Substitutions in a minibinder for an acetolactate synthase regulatory subunit

The target is the acetolactate synthase regulatory subunit from Sphingomonas, possibly just one domain of it.

Target sequence: MTARLDVDFTPAEGAMLRILGLIERRGYRIRELILAERPAHTSSLSILIEAHDAGRQPDTVARQLGNLFDVSSVTLSPSQQSACP

Starting binder: NPPKEMSDDDVKELGARIAELIKGVKDPDILAFAKMLLEGAEQVRRARALKIAVDFEIQYAMRKYPTPEFKKYAKKMKKIFFEVIDAVLKNQ

All structures and binding effects here are computed, and only experiments could confirm them.

Round 1. Gln43, in the binder's second helix, hydrogen-bonds to target Arg25. What does Q43W do?

Result: Predicted binding is about the same, so the starting design remains the parent, the best design so far. Tryptophan lies against target Gly21 and Arg25, perhaps making up in packing for the lost hydrogen bond.

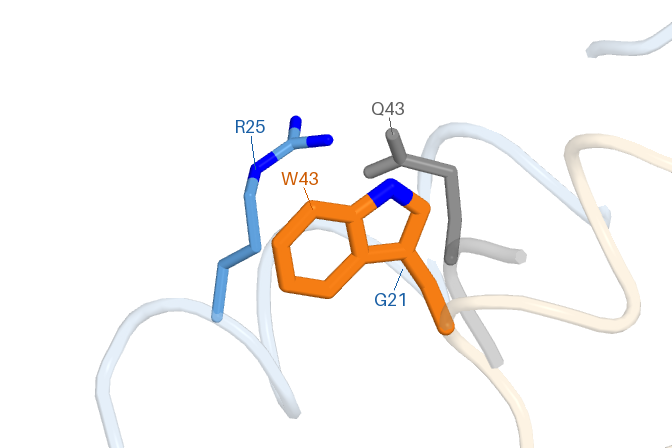
Q43W beside target Gly21 and Arg25, with the old side chain gray, the new one orange and target residues blue. Only one of the repeated predictions is pictured each time, with dashes for its possible hydrogen bonds; the description keeps to bonds found in a majority of the models.

Round 2. The binder's loop residue Pro3 rests on target Arg29, and Phe56, in its third helix, covers target Phe9, Met16 and Leu35. How do P3R and F56D fare together?

Result: The variant is predicted to bind far worse and is dropped. It has no reliable bound position. Aspartate would bring charge to a greasy patch, and arginine could repel target Arg29, but either might be responsible.

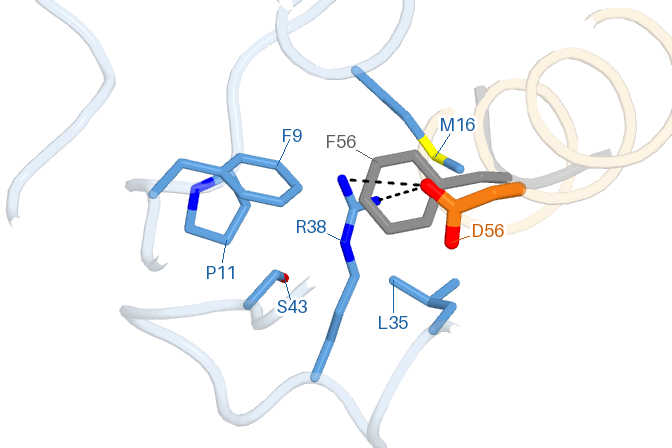
F56D with target Phe9, Met16 and Leu35.

Round 3. Leu50, in the binder's third helix, only grazes target Leu17. Does L50D matter?

Result: Predicted binding is worse, and the parent stays. Aspartate also grazes Leu17, while binder Pro3 loses its packing on target Arg29. A charge may sit poorly beside leucine or unsettle the binder's own core.

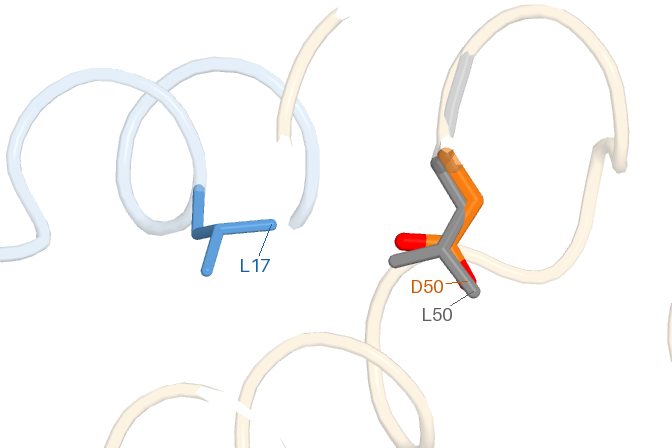
L50D near target Leu17.

Round 4. Binder Phe56 covers the greasy patch, and Arg63 forms a salt bridge with target Glu37. What follows from F56Y with R63K?

Result: There is little predicted change, and neither is kept. Tyrosine retains the packing and adds a hydrogen bond to target Ser43, while lysine finds no lasting partner. The effects may cancel, or both may be small.

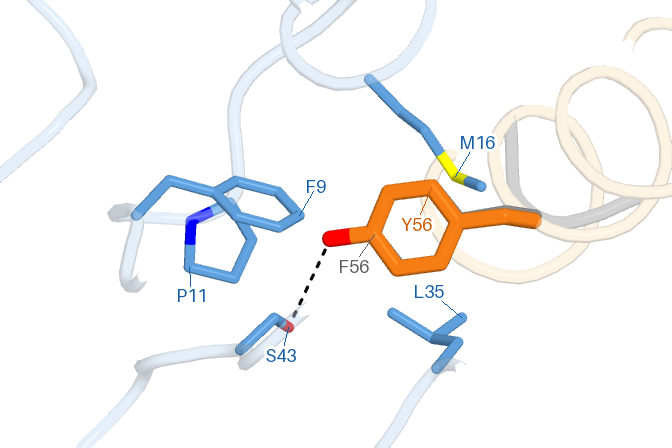
F56Y with target Phe9, Met16, Leu35 and Ser43.

Round 5. Glu57, in the binder's third helix, hydrogen-bonds to the backbone of target Gly14 and Met16 and packs against Gly14 and Leu17. Binder Tyr65, in a loop, brushes target Glu13. What about E57T and Y65F?

Result: This pair is predicted to bind far worse and is discarded. Threonine loses the hydrogen bonds, while phenylalanine still brushes Glu13. The lost backbone grip is a plausible cause, though untested alone.

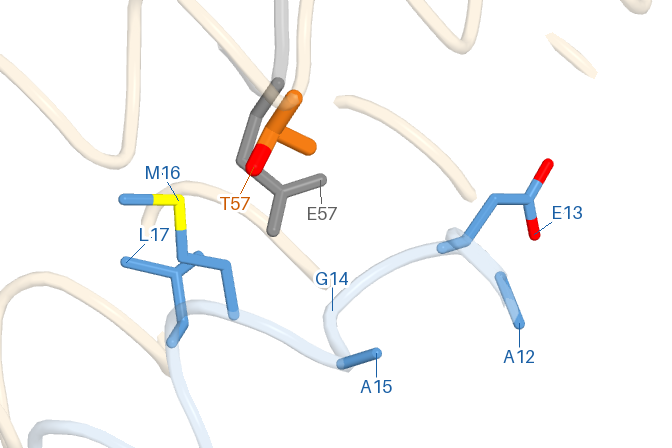
E57T beside target Gly14, Met16 and Leu17.

Round 6. Binder Pro3 still rests on target Arg29, and Phe56 on target Phe9, Met16 and Leu35. Where do P3L and F56H lead?

Result: The design is predicted to bind better and becomes the parent. Leucine lightly touches target Arg31, and histidine keeps a flat ring against Met16 and Leu35 but leaves Phe9. These sparser contacts do not explain the gain.

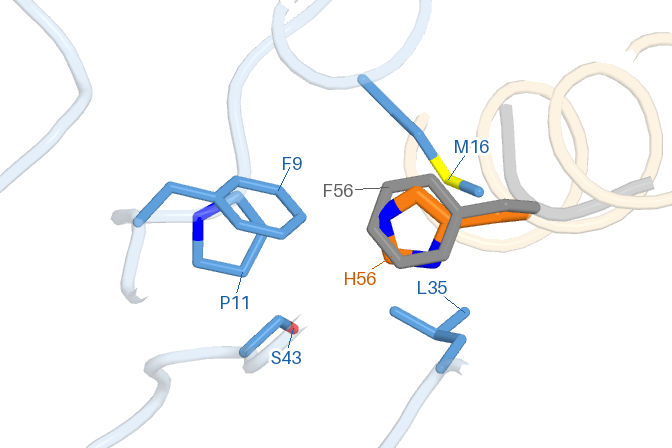
F56H with target Phe9, Met16 and Leu35.

Round 7. Binder Leu3 makes only glancing contact with target Arg31. What happens with L3N?

Result: The prediction is for worse binding, so leucine stays. Asparagine holds no stable contact with the target. Leucine's nonpolar side chain may better suit the hydrocarbon stem of an arginine.

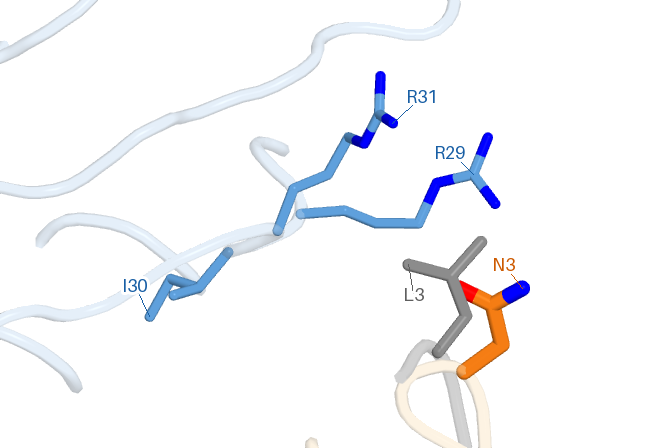
L3N near target Arg29, Ile30 and Arg31.

Round 8. Leu37, in the binder's second helix, just reaches target Leu17. How does L37F compare?

Result: It is predicted to bind worse and is set aside. Phenylalanine does pack on Leu17, and binder Arg63 regains its salt bridge to target Glu37. Added contacts cannot account for the decline; perhaps the ring crowds the binder's helices.

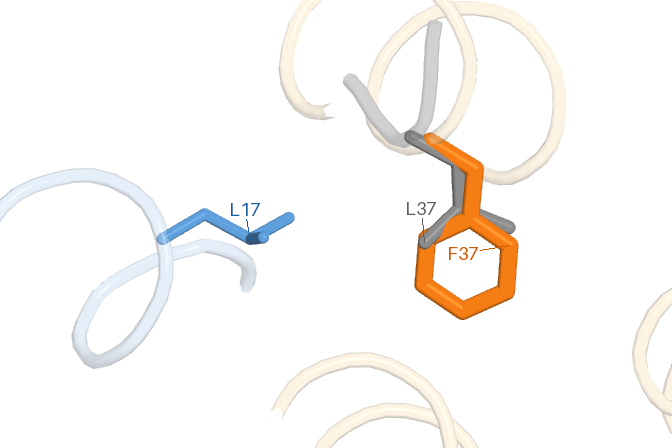
L37F next to target Leu17.

Round 9. Arg45, in the loop between the binder's second and third helices, hydrogen-bonds through its backbone to target Glu24. Does the side chain matter, as in R45F?

Result: Far worse binding is predicted, and arginine remains. The backbone bond survives, and phenylalanine packs on Glu24. Arginine's positive charge may complement that acidic residue even without a salt bridge.

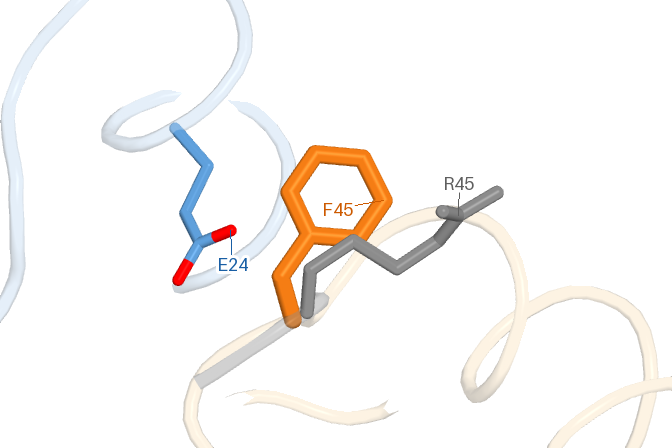
R45F beside target Glu24.

Round 10. Binder Leu3 skims target Arg31. What if L3P restores the original proline while His56 stays?

Result: The reversal is predicted to bind worse, so Leu3 is retained. Proline only skims target Arg29 and Arg31, perhaps lacking leucine's reach. Leucine thus helps alongside His56, whose own contribution remains unknown.

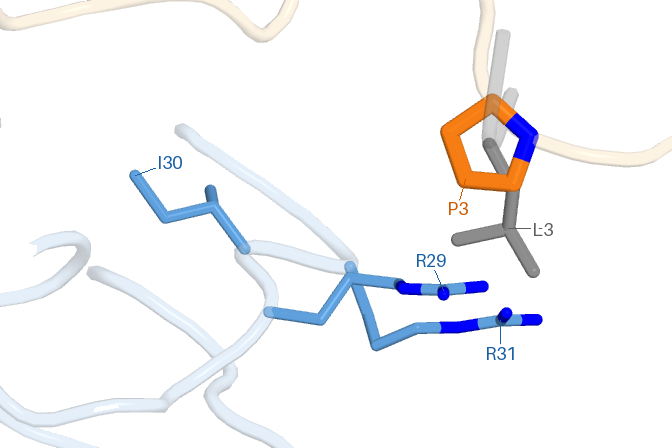
L3P near target Arg29 and Arg31.

Round 11. The binder's loop residue Arg46 hydrogen-bonds through its backbone to target Glu24 and also bonds to the backbone of target Ile30. What comes of R46N?

Result: Predicted binding is better, and this becomes the parent. Asparagine keeps both hydrogen bonds. In the starting design Arg46 lay close to target Arg29, so a short, neutral residue may supply the same bonds without repulsion.

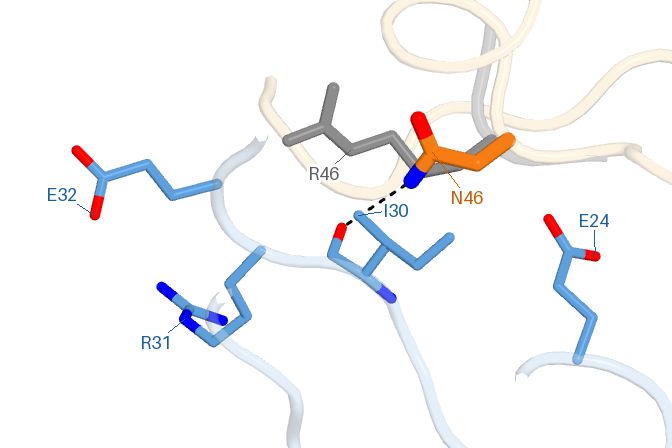
R46N with target Glu24, Ile30 and Arg31.

Round 12. Binder Val44, in the same loop, packs against target Leu17 and Leu20, and His56 against target Met16 and Leu35. How do V44I and H56K perform?

Result: Together they are predicted to bind far worse, and neither is adopted. Both keep their packing partners and lysine adds a salt bridge to target Glu37, but binder Phe33 and Ala53 lose contact with target Glu13 and Leu17, respectively. Extra bulk at 44 or charge at 56 could be disturbing the fit.

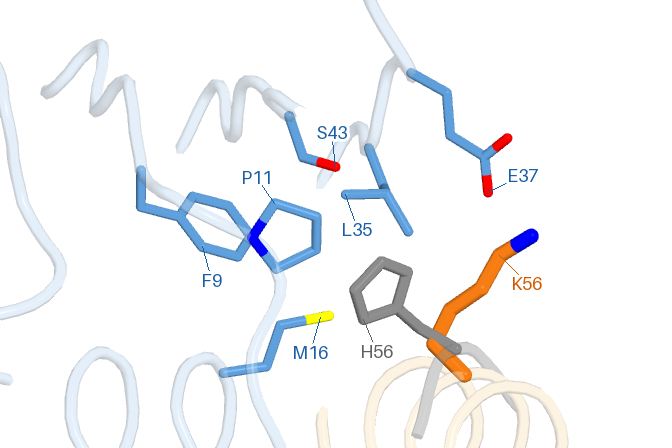
H56K with target Met16, Leu35 and Glu37.

Round 13. Ala49, in the binder's third helix, sits on target Ile30, and His56 lies against target Met16 and Leu35. What do A49N and H56L bring?

Result: Predicted binding is far worse, leaving the parent in place. Both retain their neighbors, but binder Asn46 loses its bond to the Ile30 backbone and Leu3 its contact with target Arg31. Asn49 may crowd this strand, or position 56 may need a ring.

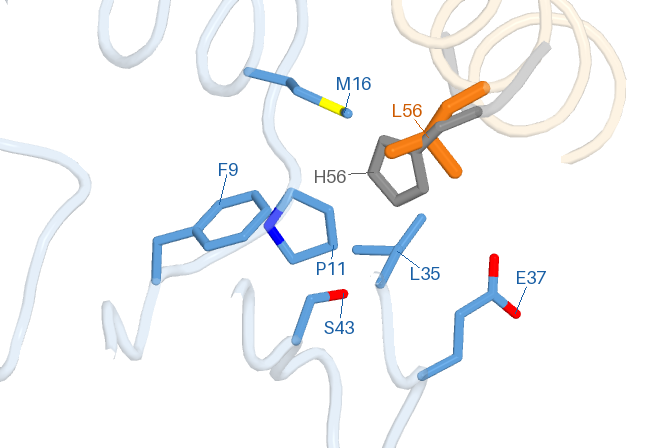
H56L with target Met16 and Leu35.

Round 14. Binder Glu57 now hydrogen-bonds to the backbone of target Gly14 and packs against Gly14 and Leu17. What is the effect of E57S?

Result: The two are predicted to bind about equally, and glutamate stays. Serine packs on target Glu13 and bonds to its backbone, while binder Ile52 gains contact with target Leu35, and His56 with target Phe9 and Pro11. Unlike the earlier threonine, serine keeps a backbone bond, which may matter more than charge.

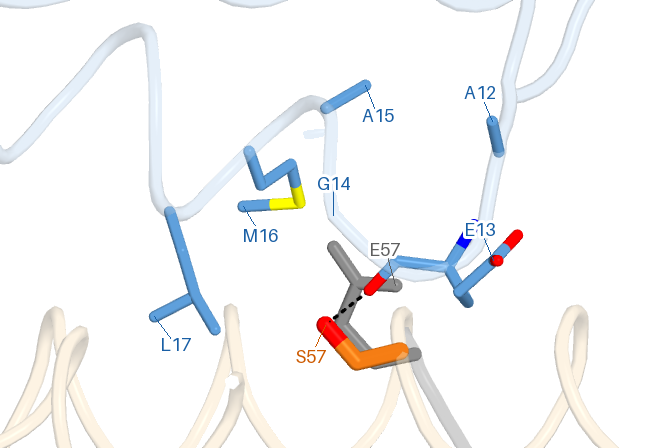
E57S beside target Glu13, Gly14 and Leu17.

Round 15. Phe33, in the binder's second helix, leans on target Glu13, and Ala53, in the third, nestles against target Met16 and Leu17. What happens with F33E and A53K?

Result: The variant is predicted to bind far worse and is rejected. Its placement on the target is uncertain. Glutamate could repel Glu13, and lysine could be too long and charged for alanine's nonpolar niche.

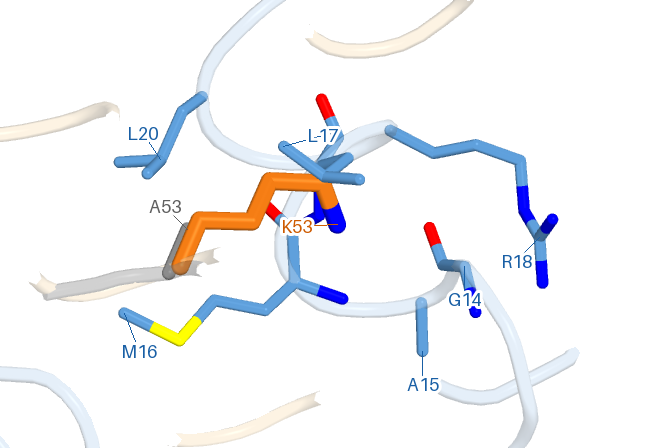
A53K, laid onto the parent's pose, with target Met16 and Leu17.

Round 16. The binder's loop residue Pro2 brushes target Ile30 and Arg31, while Glu57 holds the backbone of target Gly14. How do P2I and E57K turn out?

Result: Binding is predicted to be far worse, so the parent stands. Isoleucine makes no lasting contact, lysine only grazes target Glu13 and Gly14, and binder Phe33 and Met36 lose their packing on that loop. Losing the backbone bond may again be costly, although P2I could contribute.

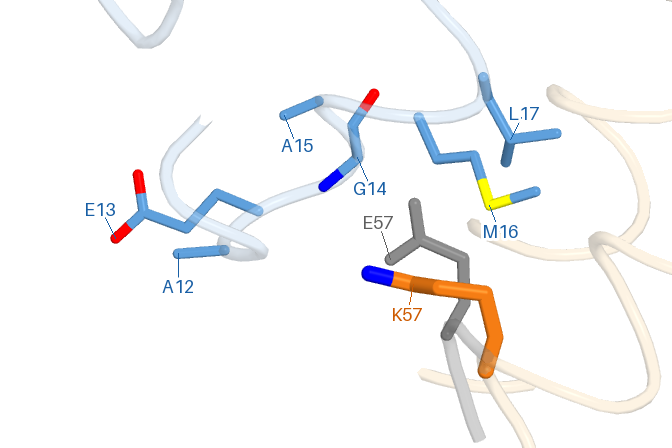
E57K beside target Glu13 and Gly14.

The best design overall comes from round 11 and carries P3L, R46N and F56H. It is predicted to bind far better than the start, with a confidently modelled interface.

Final binder: NPLKEMSDDDVKELGARIAELIKGVKDPDILAFAKMLLEGAEQVRNARALKIAVDHEIQYAMRKYPTPEFKKYAKKMKKIFFEVIDAVLKNQ

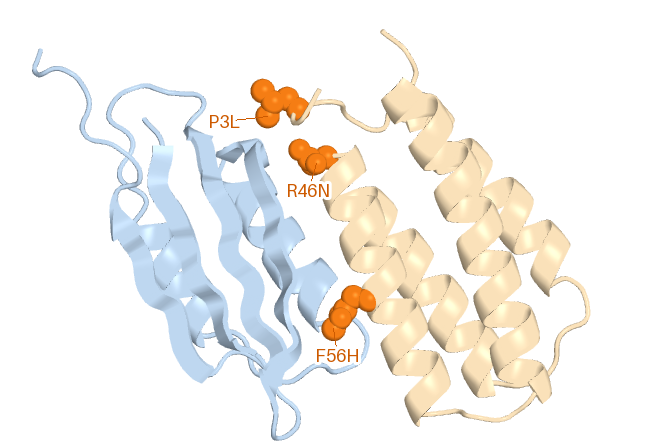
The final complex, with the target pale blue, the binder pale orange and the changed side chains as orange spheres.

What does this target want? The predictions favor a binder that covers its nonpolar surface with modest side chains: Val44 on target Leu17 and Leu20, Ala49 on Ile30, Ile52 on Leu33, and Ala53 on Met16 and Leu17. At binder position 56, a ring over target Met16 and Leu35 appears suitable; aspartate, lysine and leucine all fared poorly, though always with a second substitution. Binder Phe33, Met36 and Tyr60 cover the target stretch from Pro11 to Gly14.

Around that surface, the predictions favor hydrogen bonds to the target's backbone, from a neutral Asn46 to Ile30 and from glutamate or serine at binder position 57 to Gly14 or Glu13. They also favor binder Arg45 beside target Glu24, and Leu3 against target Arg29 and Arg31. They argue against putting charge beside the nonpolar patches, enlarging closely packed residues, or assuming that an extra contact means better binding.